User: The target is a PaaI family thioesterase from Aminipila.

Target sequence: MSIEKIFKEQKLEQDIKKVIEKTKEQPGRMNDLMNVKLVGCNETERTASFEFPISEWQMNPQDMLHGGITATMMDLALGLFANCICLKLGGFFSPTVNMSINYLQPVYLNDKVTITAQLVSTGRSLLTLSGEAKITERNCMAATASATYKVIRK

Starting minibinder: PPLEDYTIAELIELQRQAVEARDVQRGFDIFYEILEQIQNSEEDPIDYFLDAYDLYLALQRIKAEQSQ

In silico complex, binder last:
């Protein structure tokens, strides 16, 4: 399947929404608890953007979003994107191989975080993605990520 | 009859029966046929994939139990 078919905006966006809805069938698991919402996909930029609400339980002792939660949000957003792309490529599961995160600005309880996942390259067995976590109302970059995801086939 | 002669919906039911019978190898064979048919489909089959993948995970659990 070509990259153009992967980003057929109507289908990829609908697929991601259905996968997000399925997370609610397992209440109390991490993907349910993060309350992710899909903002949308952009075919030209090869991106999908995800919004995460910030909750009290996610704070560290300094009243900032725990760095581990930022990493979880990144892996969830990039993983949702990667797994839906993986299906279009003929795989059935796309686990994280590697993720590197740069933490740039603190996130506070009243903030909203939008993570934009970008498809950097596709191979037969690997997807290379980047991620940007932005604080919506303060116009700043909270973190960046680079990651690889495996394309598991029969 | 060969698995390729069944529709995706029929294959999901056969996969469910394989899970109930704890027939792991048949269940996996059915799952991979579902994947092939999904890949060749012009419709949006994400719901079929999600159903089949739940059963695939059940087969993986059965396989782990049989290894102990």
């Amino acid at each position: 399947m070509s990259i153009e078919k992967i980003f057929k905006e109507q289908k990829l966006e609908q697929d991601i929404k259905k996968v997000i809805e399925k997370t609610k069938e397992q209440p109390g698991r991490m993907n349910d608890l993060m309350n992710v919402k899909l903002v949308g996909c952009n075919e030209t930029e090869r991106t999908a953007s995800f919004e995460f609400p910030i909750s009290e339980w996610q704070m560290n002792p300094q009243d900032m979003l725990h760095g581990g939660i930022t990493a979880t949000m990144m892996d969830l957003a990039l993983g949702l994107f990667a797994n839906c792309i993986c299906l279009k490529l003929g795989g059935f599961f796309s686990p994280t191989v590697n993720m590197s995160i740069n933490y740039l600005q603190p996130v506070y309880l009243n903030d909203k975080v939008t993570i934009t996942a970008q498809l950097v390259s596709t191979g037969r067995s690997l997807l290379t993605l980047s991620g940007e976590a932005k604080i919506t109302e303060r116009n700043c970059m909270a973190a960046t990520a680079s990651a690889t995801y495996k394309v598991i086939r029969k | 009859p060969p698995l390729e002669d069944y529709t995706i919906a029929e294959l999901i039911e056969l996969q469910r029966q394989a899970v109930e019978a704890r027939d792991v190898q048949r269940g996996f064979d059915i799952f991979y046929e579902i994947l092939e048919q999904i890949q060749n489909s012009e419709e949006d089959p994400i719901d079929y994939f999600l159903d089949a993948y739940d059963l695939y995970l059940a087969l993986q659990r059965i396989k782990a139990e049989q290894s102990q």

Reply: All structures and binding effects here are predictions from modelled interfaces, not measurements.

User: The first trial changes the binder's second and third helices: phenylalanine in place of both Tyr32, which lies against target Phe92 and Lys154, and Leu50, which meets target Lys22. Is predicted binding impaired?

Reply: No, it's preserved, and the starting binder remains the working design. Phe32 keeps both partners, suggesting the hydroxyl is dispensable. Phe50 spreads across target Lys18, Val19 and Lys22, and binder Ile46 reaches target Leu87, with no net benefit.

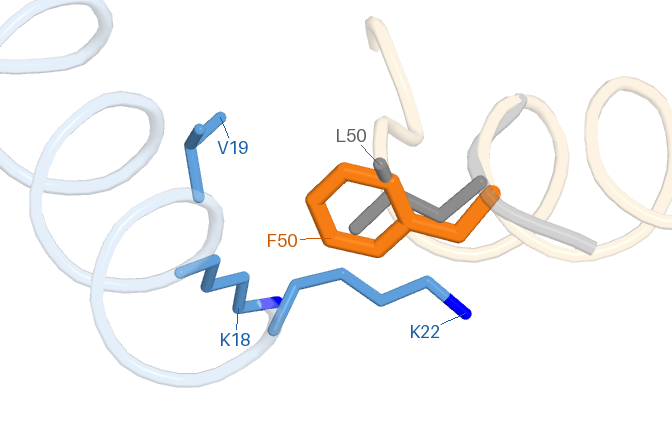
Phenylalanine replaces Leu50 near target Lys18, Val19 and Lys22, with the old side chain gray, the new orange and target residues blue. Throughout, dashed lines are the polar contacts of just the one model drawn; a bond that most other predictions lack is treated as absent in the text.

User: Take aspartate in place of Tyr32, tryptophan in place of Leu50 and tyrosine in place of Asp47, which forms a salt bridge with target Lys18. Is modelled binding preserved?

Reply: No, it's greatly reduced, and no reliable pose emerges. Putting charge beside target Phe92 and losing the salt bridge could both be costly.

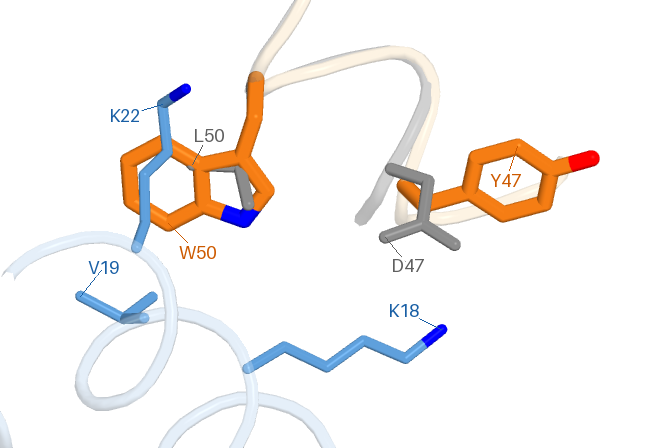
Trp50 and Tyr47, overlaid on the earlier pose, near target Lys18, Val19 and Lys22.

User: Binder Leu35 and Tyr53 contact target Phe92, while Asp54 pairs with target Lys22 near Glu25. With proline in place of Leu35, aspartate in place of Tyr53 and glutamate in place of Asp54, is less affinity predicted?

Reply: Yes, it's expected to retain less, and it docks differently. Pro35 meets target Gly91, Phe92 and Arg153, Asp53 meets target Phe93, and Glu54 has no lasting partner. Proline may distort the second helix, though the changes can't be separated.

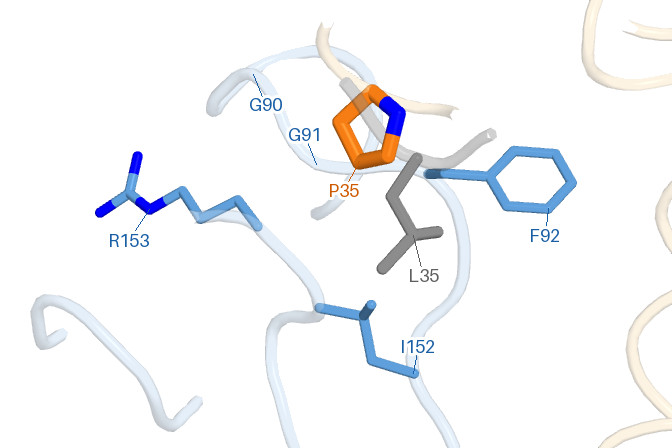
Proline replaces Leu35 near target Gly91, Phe92 and Arg153, with the old binder overlaid on the new pose.

User: I only have budget for predicted improvements. Does histidine in place of Phe31, another neighbour of target Phe92, qualify alongside threonine in place of Tyr32 and phenylalanine in place of Leu50?

Reply: It doesn't; predicted binding falls sharply, leaving the pose uncertain. Phe50 is tolerated in the first trial, so suspicion falls on the smaller, more polar residues at 31 and 32.

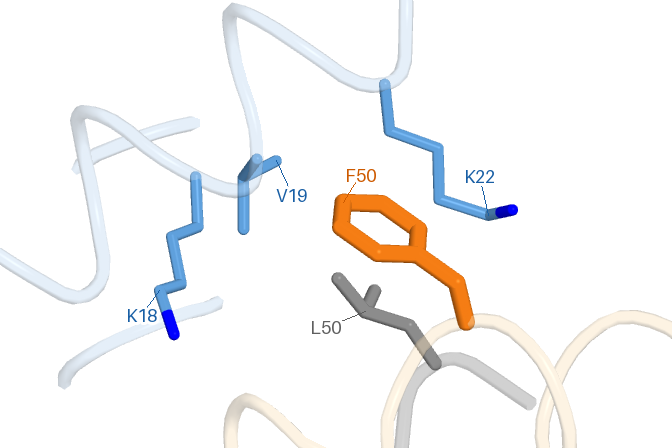
Phe50, overlaid on the earlier pose, near target Lys18, Val19 and Lys22.

User: Evaluate phenylalanine in place of Tyr32 with proline in place of Glu42, a loop residue hydrogen-bonded through the backbone to target Lys11.

Reply: It probably outperforms the starting binder, and becomes the working design with both changes. Phe32 still meets target Phe92 and Lys154, Pro42 has no stable contact, and binder Tyr53 eases away from target Phe92. These contacts don't explain the gain. Proline may stiffen the loop, but neither change is tested alone.

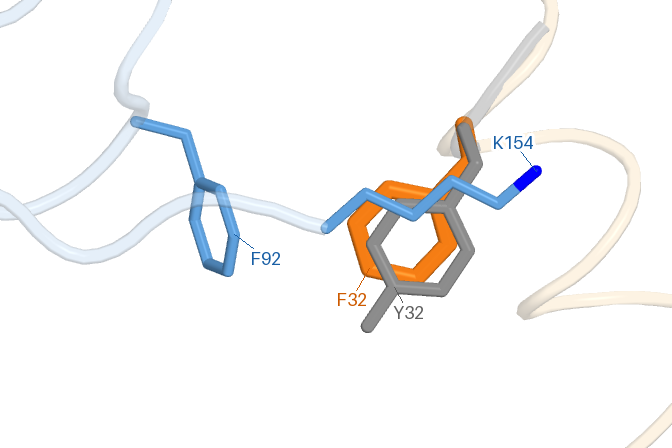
Phenylalanine replaces Tyr32 beside target Phe92 and Lys154.

User: Binder Glu43 grazes target Lys11, and Tyr56 rests on target Phe92. Do alanine in place of Glu43 and phenylalanine in place of Tyr56 make a better or worse binder?

Reply: Neither; predicted binding stays comparable, so they aren't kept. Both contacts persist, suggesting that neither the charge at 43 nor the hydroxyl at 56 matters much.

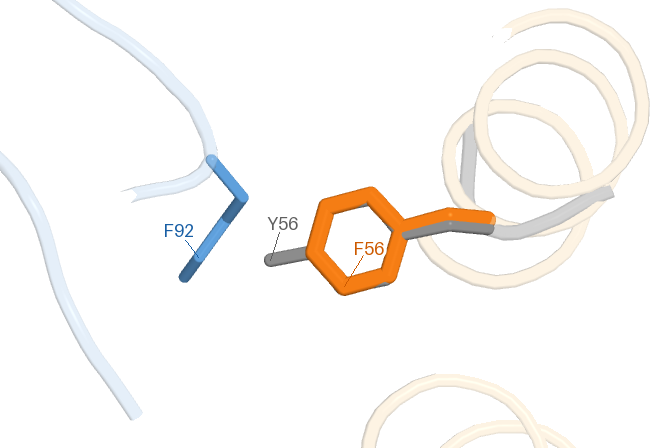
Phenylalanine replaces Tyr56 beside target Phe92.

User: Binder Ile46 lies against target Asp15 and Lys18, and Phe49 against target Leu87 and Phe92. Is binding impaired by proline in place of Ile46, methionine in place of Phe49 and tyrosine in place of Phe32?

Reply: Yes, severely in the prediction, which settles on no pose. The starting binder accommodates Tyr32, so lost packing at 46 and 49 is the likelier cause.

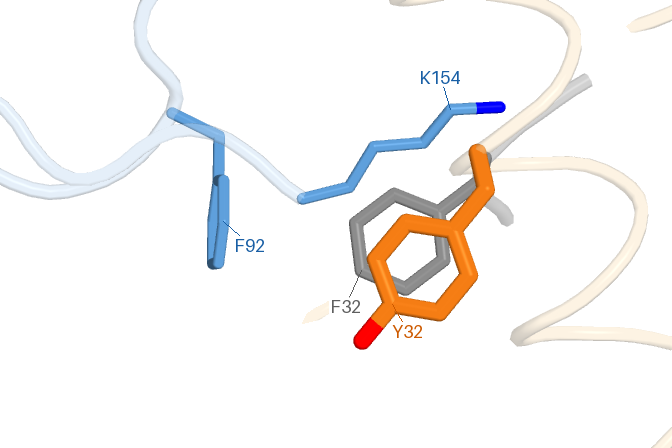
Tyrosine replaces Phe32 near target Phe92 and Lys154.

User: Binder Leu50 now contacts target Lys18. Is binding preserved with asparagine in place of Leu50, leucine in place of Ile46 and arginine in place of Leu35, beside target Phe92?

Reply: No, computed binding is far weaker, without a dependable pose. Arginine brings charge into a nonpolar cluster, and asparagine offers little to the lysine's hydrocarbon stem; either could contribute.

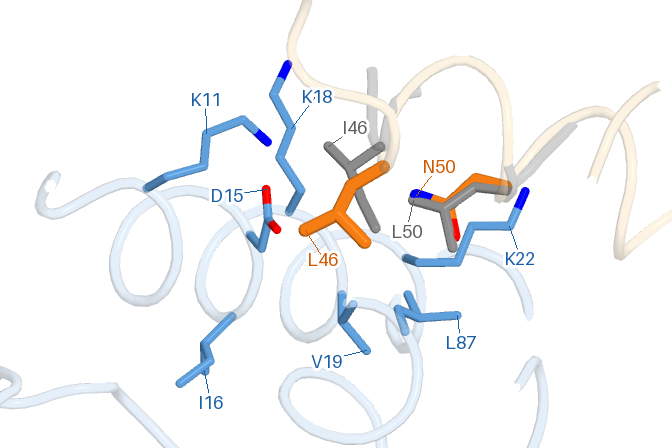
Leu46 and Asn50, overlaid on the earlier pose, near target Asp15, Lys18 and Lys22.

User: Consider tyrosine in place of both Phe31 and Phe49, which contact target Phe92, plus methionine in place of Leu50. Is less affinity expected than for the working design?

Reply: Yes, much less is predicted, and the docking is unresolved. The changes look mild, but hydroxyls at 31 and 49 might be buried without hydrogen-bond partners.

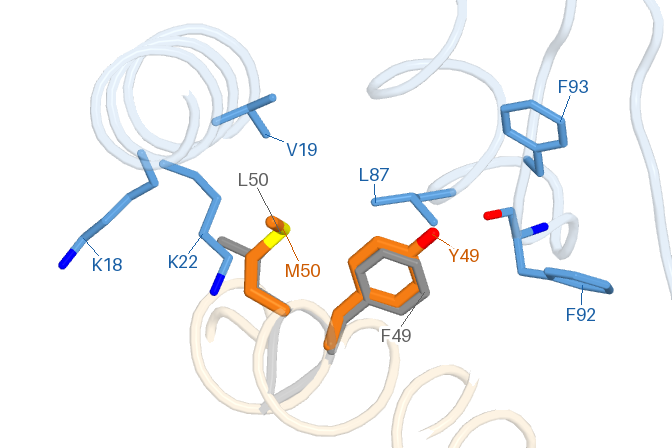
Tyr49 and Met50, overlaid on the earlier pose, near target Lys18, Leu87 and Phe92.

User: Binder Ile46, Asp47 and Leu50 all touch target Lys18. Do asparagine in place of Ile46, serine in place of Asp47 and proline in place of Leu50 earn a place in my budget?

Reply: They don't; modelled binding drops steeply, with no trustworthy pose. The lysine probably loses both nonpolar cover and its charge partner, and proline may kink the third helix.

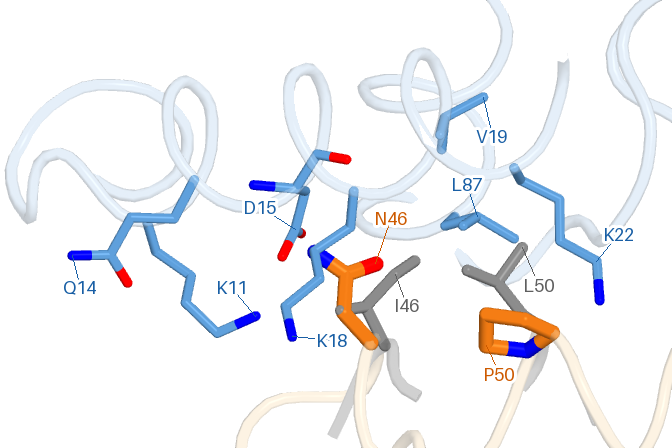
Asn46 and Pro50, overlaid on the earlier pose, near target Asp15, Lys18 and Lys22.

User: Evaluate valine in place of Phe49, which spans target Leu87 and Phe92, with aspartate in place of Leu50, next to target Lys18.

Reply: It probably underperforms the working design by a wide margin, and its placement is unclear. Valine may be too short to span that gap, and any attraction between aspartate and lysine apparently fails to compensate.

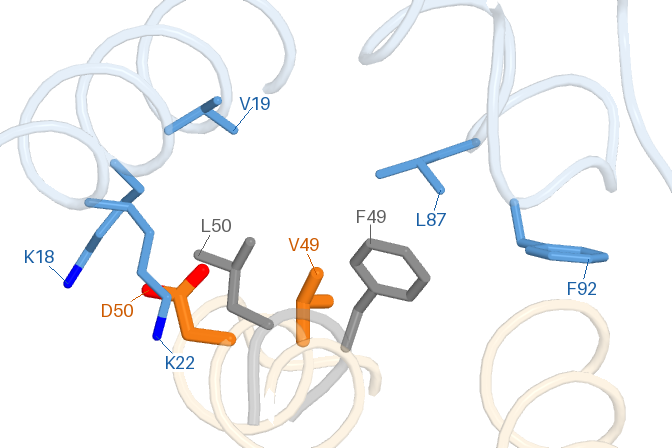
Val49 and Asp50, overlaid on the earlier pose, near target Lys18, Lys22, Leu87 and Phe92.

User: Is the binder better or worse with glutamine in place of both Phe32, on target Phe92 and Lys154, and Asp47, paired with target Lys18?

Reply: A much worse binder is predicted, with no clear pose. An aromatic contact and a salt bridge are removed together, so either might be responsible.

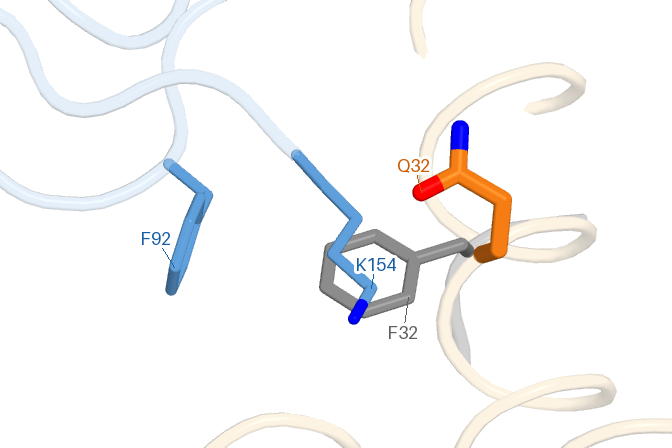
Glutamine replaces Phe32 near target Phe92 and Lys154.

User: Binder Tyr53 now only brushes target Phe92 and Phe93. Is binding impaired by phenylalanine in place of Tyr53, glutamine in place of Glu43 and alanine in place of Leu50?

Reply: Yes, heavily in the model, which can't place the binder reliably. Positions 43 and 53 make marginal contact, so lost cover over target Lys18 at 50 is a plausible, unproven cause.

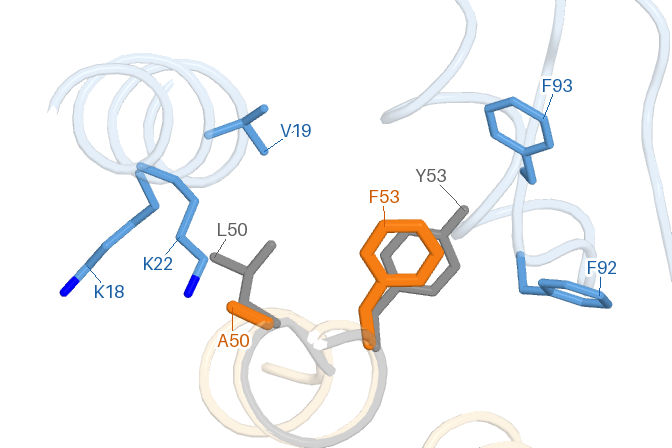
Phe53 and Ala50, overlaid on the earlier pose, near target Lys18, Lys22, Phe92 and Phe93.

User: Binder Gln39, in the second helix, touches target Gly90 and hydrogen-bonds to its backbone. Is binding preserved with tyrosine in place of both Gln39 and Phe32, and threonine in place of Ile46?

Reply: No, predicted binding is greatly reduced, and no convincing pose appears. Threonine offers less nonpolar surface to target Asp15 and Lys18, but its effect can't be separated from the tyrosines'.

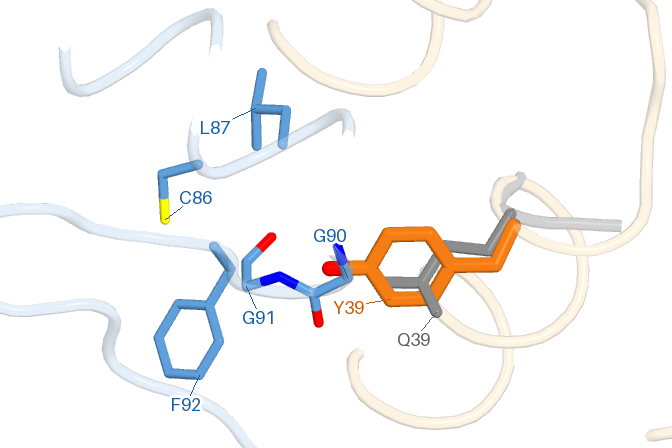
Tyr39, overlaid on the earlier pose, near target Leu87, Gly90 and Gly91.

User: With lysine in place of Phe32 and isoleucine in place of Tyr56, both neighbours of target Phe92, does the binder retain less affinity?

Reply: Yes, far less by prediction, and the pose is indeterminate. Target Phe92 loses two aromatic partners, and the new lysine may repel target Lys154.

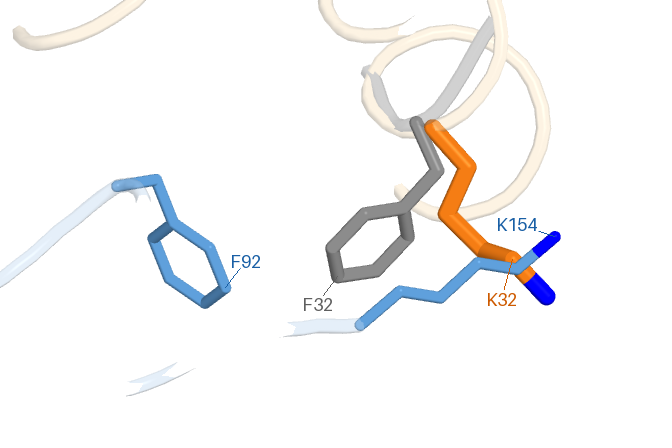
Lys32, overlaid on the earlier pose, near target Phe92 and Lys154.

User: At the same two positions, does glutamine in place of Phe32 with phenylalanine in place of Tyr56 qualify for my budget?

Reply: It doesn't; computed binding plunges, with no credible pose. Phe56 is tolerated in the sixth trial, which points to Gln32. Target Phe92 and the stem of Lys154 seem to need a broad ring there.

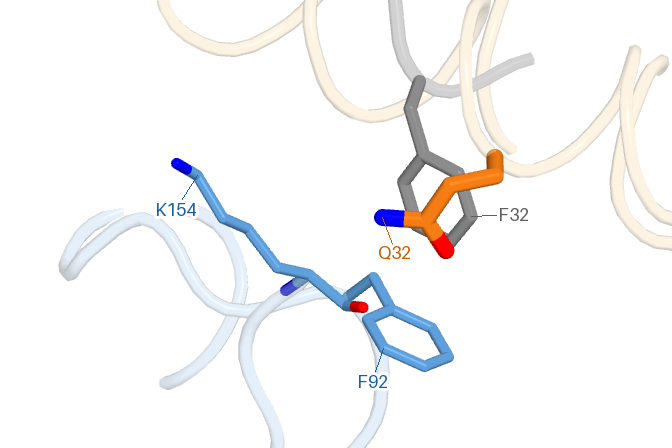
Glutamine replaces Phe32 beside target Phe92 and Lys154.

User: Evaluate arginine in place of Gln39, the partner of target Gly90, with aspartate in place of Pro42, which has no stable contact.

Reply: It probably matches the working design, which stays unchanged. Arg39 keeps the Gly90 contacts and adds a hydrogen bond to the backbone of target Arg153. Asp42 finds no partner, and binder Tyr53 returns to target Phe92. The additions may be worth little, or be offset by losing proline.

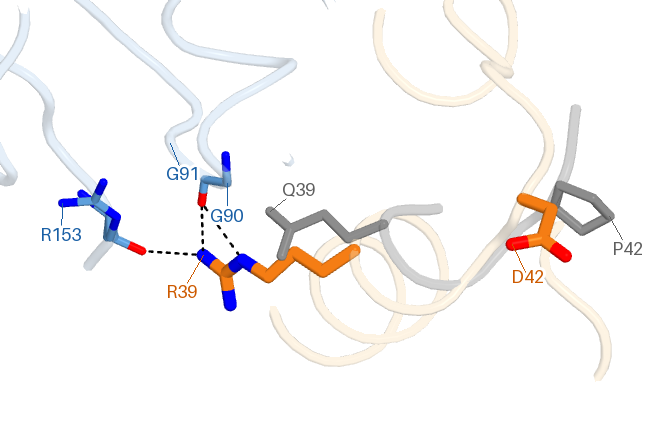
Arg39 and Asp42 shown with target Gly90, Gly91 and Arg153.

User: Take aspartate in place of Glu43 and leucine in place of Tyr53, both light contacts, with asparagine in place of Ile46, on target Asp15 and Lys18. Better or worse?

Reply: Far worse in the prediction, with no settled pose. Every variant replacing Ile46 fares badly, hinting that its branched, nonpolar shape matters, although other changes always accompany it.

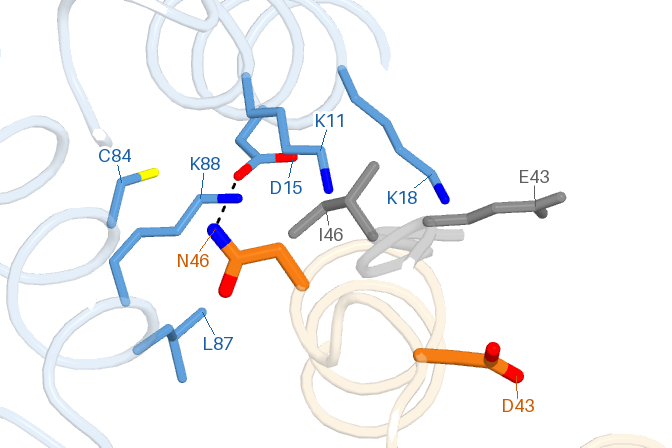
Asn46 and Asp43 near target Lys11, Asp15, Lys18 and Leu87.

User: Binder Asp44, in the loop, touches target Lys11, hydrogen-bonds to it through the backbone and pairs with target Lys88, but sits near the like-charged target Asp15. Is binding impaired by serine in place of Asp44, valine in place of Leu35, on target Phe92, and tyrosine in place of Gln39, on target Gly90?

Reply: Not at all; predicted binding is enhanced, and all three changes join the working design. Val35 still meets target Phe92. Tyr39 gives up the hydrogen bond and lies across target Lys88, Leu89 and Gly90. Ser44 keeps the backbone bond, shedding both the salt bridge and the repulsion. Binder Ile46 reaches target Leu87, while Glu43 nears the like-charged target Glu9. Broader packing and relief near target Asp15 may explain the gain, though no change is isolated. It also suggests Tyr39 alone doesn't explain the fourteenth trial's loss.

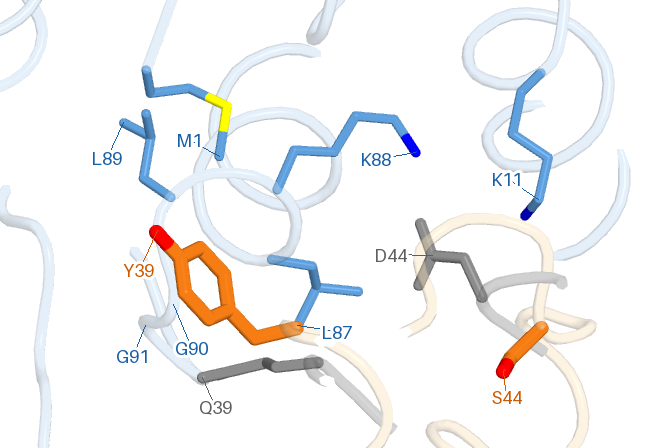
Tyr39 and Ser44 near target Lys11, Lys88, Leu89 and Gly90.

User: Which design is best overall, and what does this target want?

Reply: That last variant, carrying Phe32, Val35, Tyr39, Pro42 and Ser44. It is predicted to bind far better than the starting design, with a confidently modelled interface.

Final sequence: PPLEDYTIAELIELQRQAVEARDVQRGFDIFFEIVEQIYNSPESPIDYFLDAYDLYLALQRIKAEQSQ

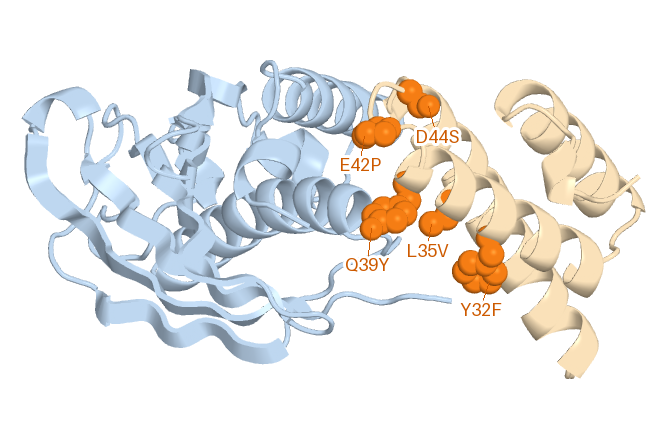
The final complex, with the target pale blue, the binder pale orange and side chains that differ from the start as orange spheres.

The predictions favor a nonpolar cradle around target Phe92: binder phenylalanines at 31 and 49, aromatic rings at 32 and 56, and valine or leucine at 35. Along the target's lysine-rich helix, they favor binder Ile46 and a sizeable hydrophobic residue at 50 over the stems of target Lys18 and Lys22, with binder Asp47 and Asp54 pairing with their charges. The best design also lays Tyr39 over target residues 88 to 90 and keeps neutral Ser44 by target Lys11, while binder positions 42 and 43 appear more permissive.

They disfavor polar or charged replacements in the cradle, small or polar residues at 46 and 50, and proline within the contacting helices. Most of that evidence comes from combined changes, so it is firmer for whole patches than for single positions.